# Fitting a nanobody to the helices of a GAF domain protein

A glutamate sits on a helix of a GAF domain-containing protein from Sporosarcina, a negative charge right beside a nonpolar patch of isoleucine, alanine and leucine. That protein is our target, and the binder is a nanobody. Nothing here has been assayed: the structures and all effects on binding are a model's predictions.

The target: MASQAAFNYQQQVEEIRQAMQCDFVALALVQSEERHFQIRWEFASGNLSQRFRRIILQSGKGIAGIVFKTGKPVFAPDAEKYCTKEDLYNYPIIAAEQIESFAAIPLFKYNRVKGILLAGCRKNNCMSIEKFELLKSLVAPTFGPYYSEELTRK

The starting nanobody: QVQLQESGGGLVQAGGSLRLSCAASGYPISNFTVAWYRQAPGKEREFVAAILLKDKIYYADSVKGRFTISRDNAKNTVYLQMNSLKPEDTAVYYCAALRRRSGILYSYWGQGTQVTVSS

A model of the two together, with the target as the first chain:
Amino acid sequence: MASQAAFNYQQQVEEIRQAMQCDFVALALVQSEERHFQIRWEFASGNLSQRFRRIILQSGKGIAGIVFKTGKPVFAPDAEKYCTKEDLYNYPIIAAEQIESFAAIPLFKYNRVKGILLAGCRKNNCMSIEKFELLKSLVAPTFGPYYSEELTRK
Amino acid sequence: QVQLQESGGGLVQAGGSLRLSCAASGYPISNFTVAWYRQAPGKEREFVAAILLKDKIYYADSVKGRFTISRDNAKNTVYLQMNSLKPEDTAVYYCAALRRRSGILYSYWGQGTQVTVSS
Repeated sequence: MASQAAFNYQQQVEEIRQAMQCDFVALALVQSEERHFQIRWEFASGNLSQRFRRIILQSGKGIAGIVFKTGKPVFAPDAEKYCTKEDLYNYPIIAAEQIESFAAIPLFKYNRVKGILLAGCRKNNCMSIEKFELLKSLVAPTFGPYYSEELTRK
Repeated sequence: QVQLQESGGGLVQAGGSLRLSCAASGYPISNFTVAWYRQAPGKEREFVAAILLKDKIYYADSVKGRFTISRDNAKNTVYLQMNSLKPEDTAVYYCAALRRRSGILYSYWGQGTQVTVSS
């Protein structure tokens, strides 16, 4: 968290949204407490409301919690095939922002997931495999103080 | 700071071809990812194609097989060759140069060039 004040997260979230030409980009940050982690959406561009700020996630919960737990991206060109209507309440960012396609990638510090960057569209197939690859390329190799991939030492 | 100027737009009949140019000044275009976008009247801007560093290329599904992006470093220019044009390709076309430096993404945009495809 020490370098967050020098890096303009909001401005970079906005730059990514413009380069992607998608509807929504948000950054979740991981905060450590003595016994557990909290994952909160801290910055957003293209949001429909401020409801994202009220979402608090744990490991394995919601899109950000899944990326935190697995350390792997989630790519859903059709959000309904990833999370059915029955599961939508388990994915509050998707519900709150009416996302129909999305990609979410982990951001690493000290070889641990410390942030999650989500890009989404309000139409299915707008977040295509091509846009997912573009997103990864735009964030690599670093996003502020974070690496866009887990570092593998040889 | 890189400056971009698009050219090559115009009026063309359906089935025809145009080549758009994105000419850079101030910095070598080889230092940037370059992407093309388009915006039709009353619609949101959409991604068309990108050429990344080391020349990895991506296309939107709607143009794949018809459009080709290329880079000519000697002319400091990126091209978008548009073949088999359709009326739905009508839009203002923009290029942008994108560079990540010290963890920060910088983007630089051209002014756009109009493409009109008549039926």

Residues are numbered sequentially along each chain, not by an antibody scheme. The glutamate is target E15, and the patch is I16, A19 and L138. The nanobody's third binding loop, CDR3, lies across them, while CDR2 and part of the framework meet the target helix carrying E130, E133 and L134.

Each step makes one or two swaps in the template, meaning the best nanobody so far.

## CDR3 and the target loop around T142

The first swap is R100→H. The arginine rests against target V139, T142 and F143 and hydrogen-bonds to the backbone of L138 and T142. Is predicted binding up, down or flat?

Flat, so the template stays. Histidine lies against V139, A140 and T142 and bonds to the backbone of the latter two. One set of backbone hydrogen bonds seems to stand in for another.

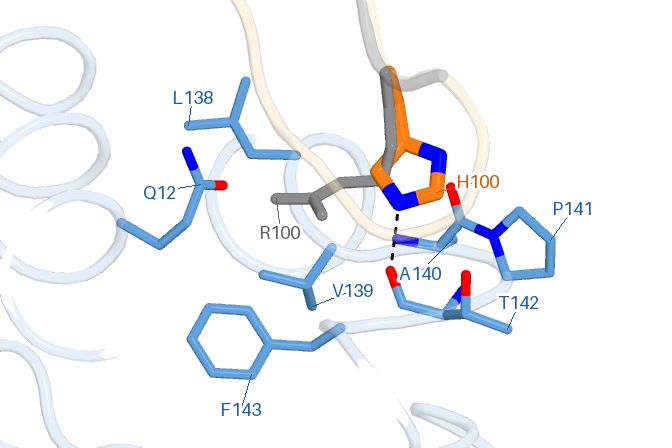
R100→H beside target L138 through F143, with the old side chain gray, the new one orange and target residues blue. Here and below, any dashes link polar atoms that lie close in one sampled model; only those that persist from model to model count as bonds in the text.

Next come S102→N and L105→H. The serine only grazes target T142, while the leucine lies against E15 and I16 and hydrogen-bonds to Q12 through its backbone. Does this pair gain affinity?

No, predicted affinity drops sharply, and the nanobody can't be placed reliably. A polar ring may be a poor substitute for leucine beside I16, though either swap could be responsible.

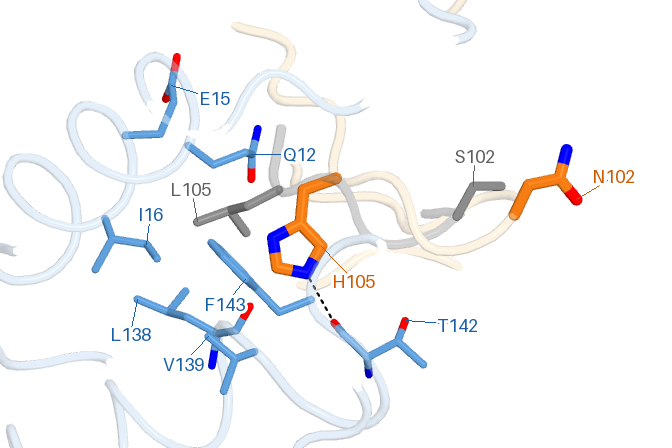
L105→H and S102→N, with target Q12, E15, I16 and T142.

Y58→S shrinks a CDR2 tyrosine that leans on target E130 and E133, and L105→Y enlarges the leuc­ine beside E15 and I16. Should we expect them to leave binding intact, or change it?

Change it, much for the worse in the model. With no trustworthy structure, we can't tell lost contact at 58 from crowding at 105.

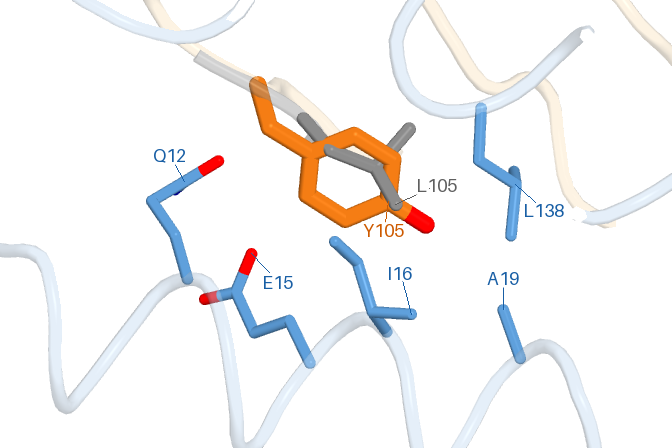
L105→Y among target Q12, E15, I16, A19 and L138.

R100→Y and G103→F put rings where arginine meets the target loop and where glycine's backbone hydrogen-bonds to T142 and G144. Does binding rise, fall or hold?

It is predicted to fall steeply, with no convincing placement. Glycine permits backbone shapes that other residues resist, so losing it may distort CDR3, but the tyrosine could also contribute.

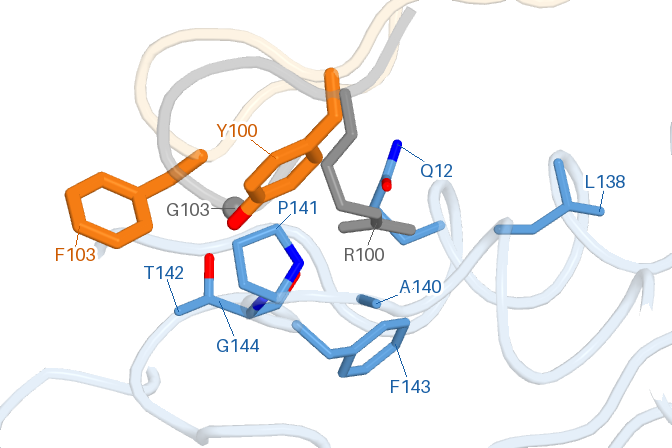
R100→Y and G103→F laid onto the earlier design's pose, near target T142, F143 and G144.

## CDR3 around target A19

L98→I moves the branch point of a side chain that touches target A19 and L138. Is this an affinity-raising swap?

Yes, predicted affinity improves, and I98 joins the template. It touches only A19, but contacts shift elsewhere. Binder S107 adds a backbone hydrogen bond to E15, binder W109 reaches Q21, and binder F47 moves from L134 to K131. Binder Y37 stops packing against A19, and G103 loses its bond to target T142. The benefit may come from the whole interface settling differently.

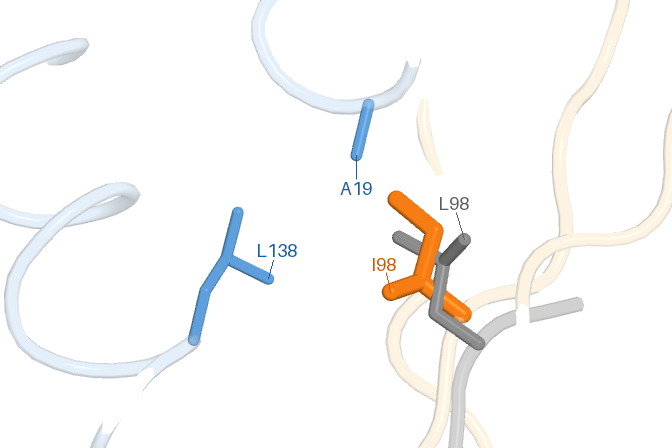
L98→I next to target A19 and L138.

S107→R replaces a serine that holds target E15 through both its hydroxyl and its backbone. Should binding stay as it is, or change?

It changes, with a large predicted loss. Arginine forms a salt bridge with E15 and touches Q18, but binder I98, W109 and F47 lose their contacts with A19, Q21 and K131. The long side chain probably pries the surfaces apart, costing more than the charge pair returns.

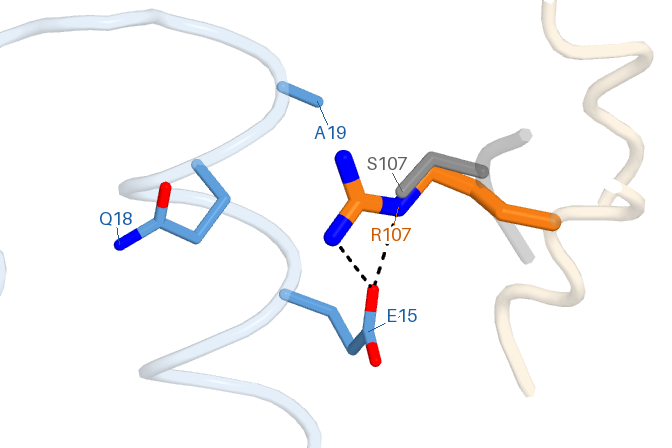
S107→R with target E15, Q18 and A19.

## CDR2 on the E130 helix

Y58→L trades the ring lying on target E130 and E133 for a smaller, aliphatic side chain. Up, down or flat?

Modelled binding goes up, and L58 is carried forward. Leucine keeps both contacts and adds target L134, which binder F47 also regains. Binder K56 now forms a salt bridge with E133. A compact nonpolar group plausibly lets CDR2 sit closer to the helix.

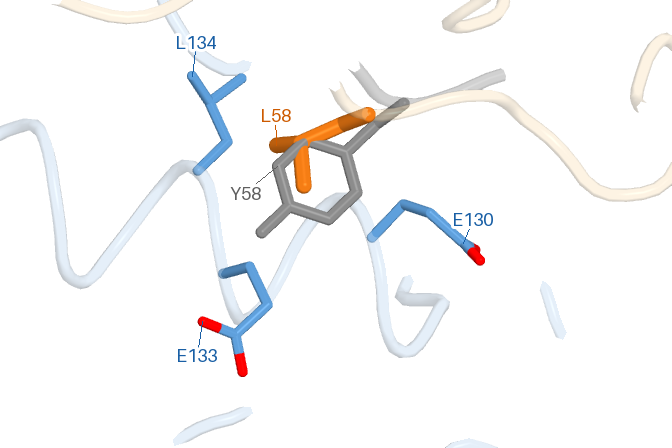
Y58→L against target E130, E133 and L134.

## CDR3 over target E15 and I16

L105→D comes with Y106→F. In this template the leucine touches target E15, I16 and L138, while the tyrosine just brushes E15. Do these swaps improve affinity?

No, computed affinity is far lower. Neither new residue keeps a stable contact, and binder F47 and I104 slip off target L134 and F7. Aspartate is the likelier cause, since it brings a negative charge to a nonpolar patch next to E15.

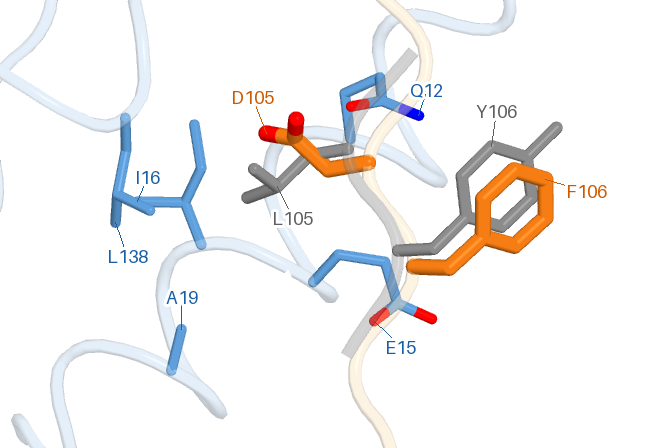
L105→D and Y106→F near target E15, I16 and L138.

L105→F puts a ring on that same patch, and S107→G removes the hydroxyl bonded to target E15. Should we expect binding to be preserved, or altered?

Altered, and predicted to be much weaker. Phenylalanine keeps the Q12 bond and touches E15, A19 and L138, but misses I16. Glycine hardly meets E15. Both losses could matter.

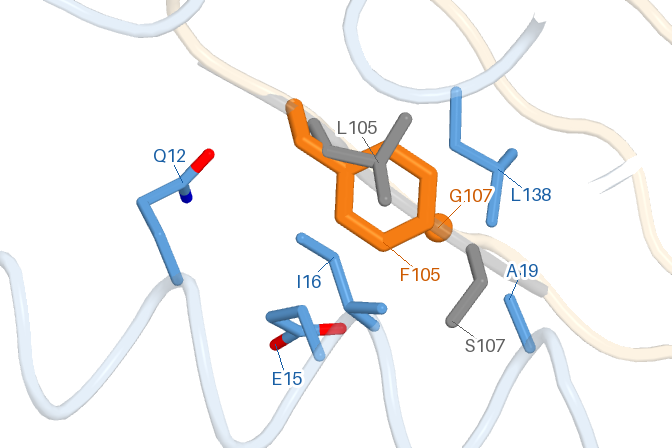
L105→F and S107→G with target Q12, E15, I16, A19 and L138.

## CDR2 opposite target E133

K56→E reverses the charge of the lysine salt-bridged to target E133. Does binding go up, go down or stay flat?

It stays about flat in the prediction, and the template keeps K56. The salt bridge gives way to neighbouring negative charges, so contacts alone don't explain the result. Perhaps water screens this pair.

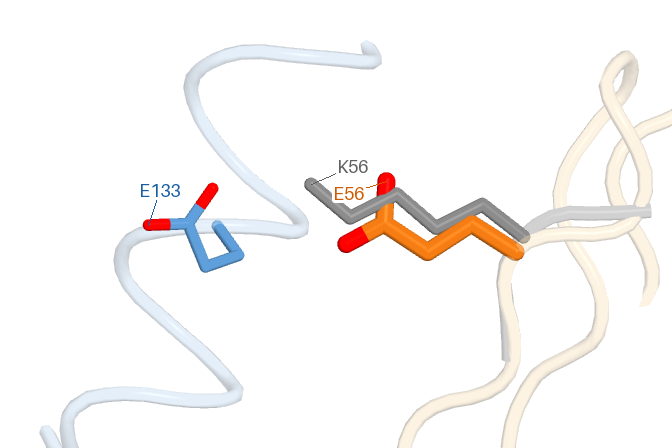
K56→E opposite target E133.

## CDR3 along the E15 helix

Y106→R and S107→Y replace the tyrosine that skims target E15 and the serine hydrogen-bonded to it. Is there affinity to gain here?

No, the model predicts a heavy loss. Arginine finds no lasting partner. The new tyrosine bonds to E15's backbone and touches A19, but binder L105 leaves I16, W109 leaves Q21 and F47 leaves K131. As with S107→R, bulk at 107 seems to displace other contacts.

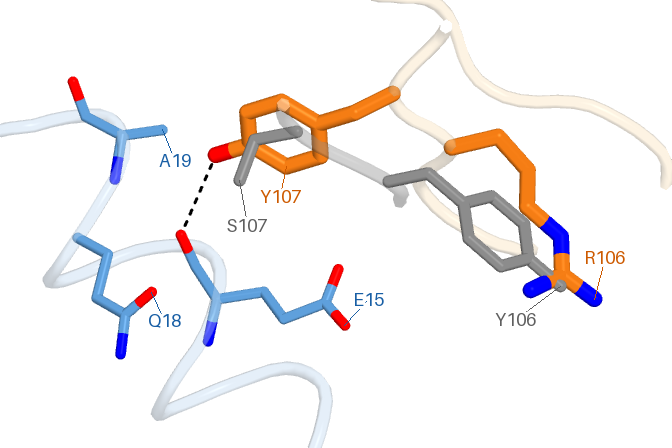
S107→Y and Y106→R beside target E15, Q18 and A19.

L105→Y and S107→A change the leucine on target E15, I16 and L138 and the serine holding E15. Would you expect binding to stay intact, or shift?

It shifts far downward in the prediction, and no dependable binding arrangement emerges. Alanine can't supply serine's side-chain hydrogen bond, and tyrosine may be too large, but this step doesn't separate those ideas.

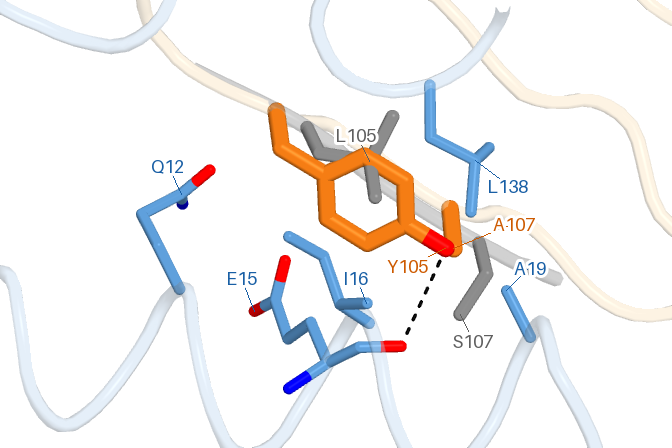
L105→Y and S107→A near target Q12, E15, I16 and L138.

I98→F enlarges a residue that by now touches both target A19 and L138, while I104→V trims one resting on target F7. Is binding higher, lower or level?

Higher, by prediction, and both swaps enter the template. Phenylalanine keeps A19 and L138, valine touches Q12 as well as F7, and T33 in the nanobody's CDR1 gains a hydrogen bond to target S137. The ring may cover the nonpolar patch more fully, though neither swap is tested alone.

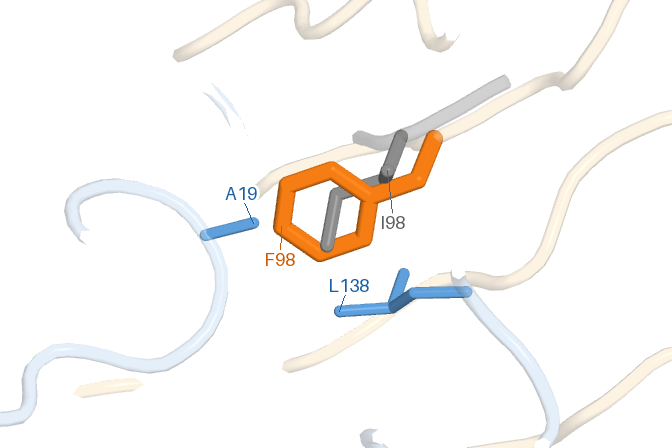
I98→F against target A19 and L138.

F98→Y adds a hydroxyl to the ring on target A19 and L138, and L105→F replaces the leucine on E15, I16 and L138. Does the combination raise affinity?

No, it greatly reduces predicted affinity. Tyrosine keeps the same partners, but F105 again misses I16, and binder T33 loses its bond to S137. The repeat suggests that shape matters at 105, although a hydroxyl on the nonpolar patch could also be costly.

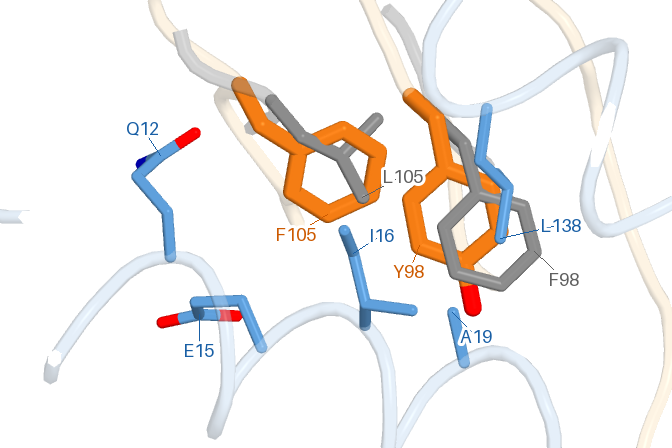
L105→F and F98→Y with target E15, I16, A19 and L138.

## Across both helices

L58→D replaces the leucine on target E130, E133 and L134, and Y106→D the tyrosine in faint contact with E15. Should we expect binding to hold, or change?

Change, and by the model's estimate greatly for the worse. D58 retains only E130, and D106 has no consistent partner. Both acids sit near target glutamates, so repulsion is a reasonable guess, along with the lost L134 contact.

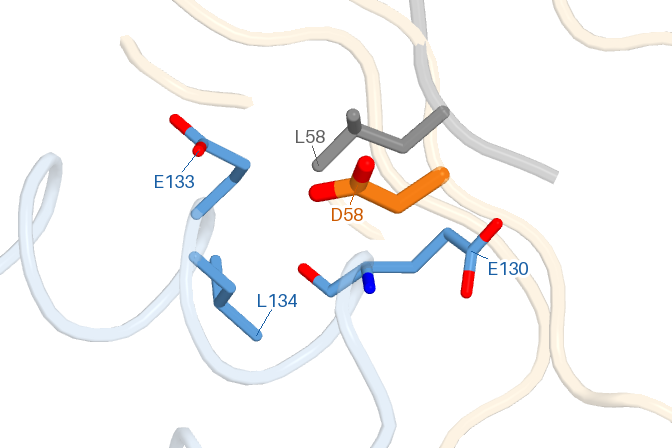
L58→D beside target E130, E133 and L134.

## The whole interface

The best design carries Y58→L, L98→F (by way of isoleucine) and I104→V. It is predicted to bind far better than the starting nanobody, and its interface is modelled with confidence.

Its sequence: QVQLQESGGGLVQAGGSLRLSCAASGYPISNFTVAWYRQAPGKEREFVAAILLKDKILYADSVKGRFTISRDNAKNTVYLQMNSLKPEDTAVYYCAAFRRRSGVLYSYWGQGTQVTVSS

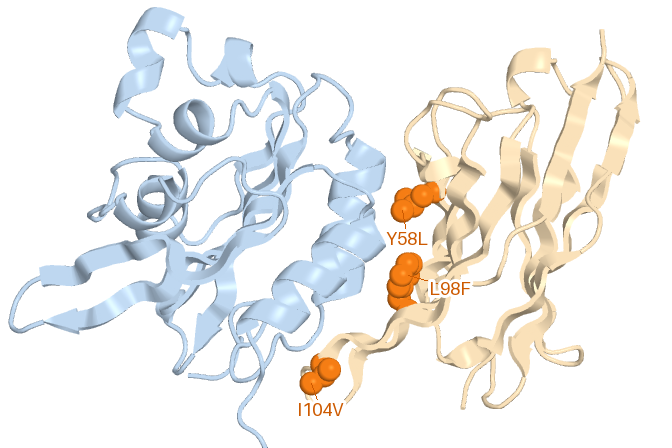
The final complex, with the target pale blue, the nanobody pale orange and side chains that differ from the start as orange spheres.

The predictions favor well-fitted nonpolar side chains on this target's helices. That means leucine at binder position 58 against L134, and phenylalanine at 98 on A19 and L138, paired with valine at 104 on F7. They also favor keeping leucine at 105, where it reaches I16. Every step that replaces it with a ring or an acid fares far worse, though always alongside a second swap.

At target E15, the model prefers a small hydrogen-bonding partner, serine at 107, even over an arginine that makes a salt bridge. The target loop around T142 is held largely through its backbone, by arginine or histidine at binder position 100, with glycine the safest choice at 103. Charge at 56 seems to matter little.

The predictions argue against bulk at 107 and, less directly, against removing its hydroxyl or placing acids at 58 and 105. For all its glutamates, this surface appears to reward close fit more than opposite charge.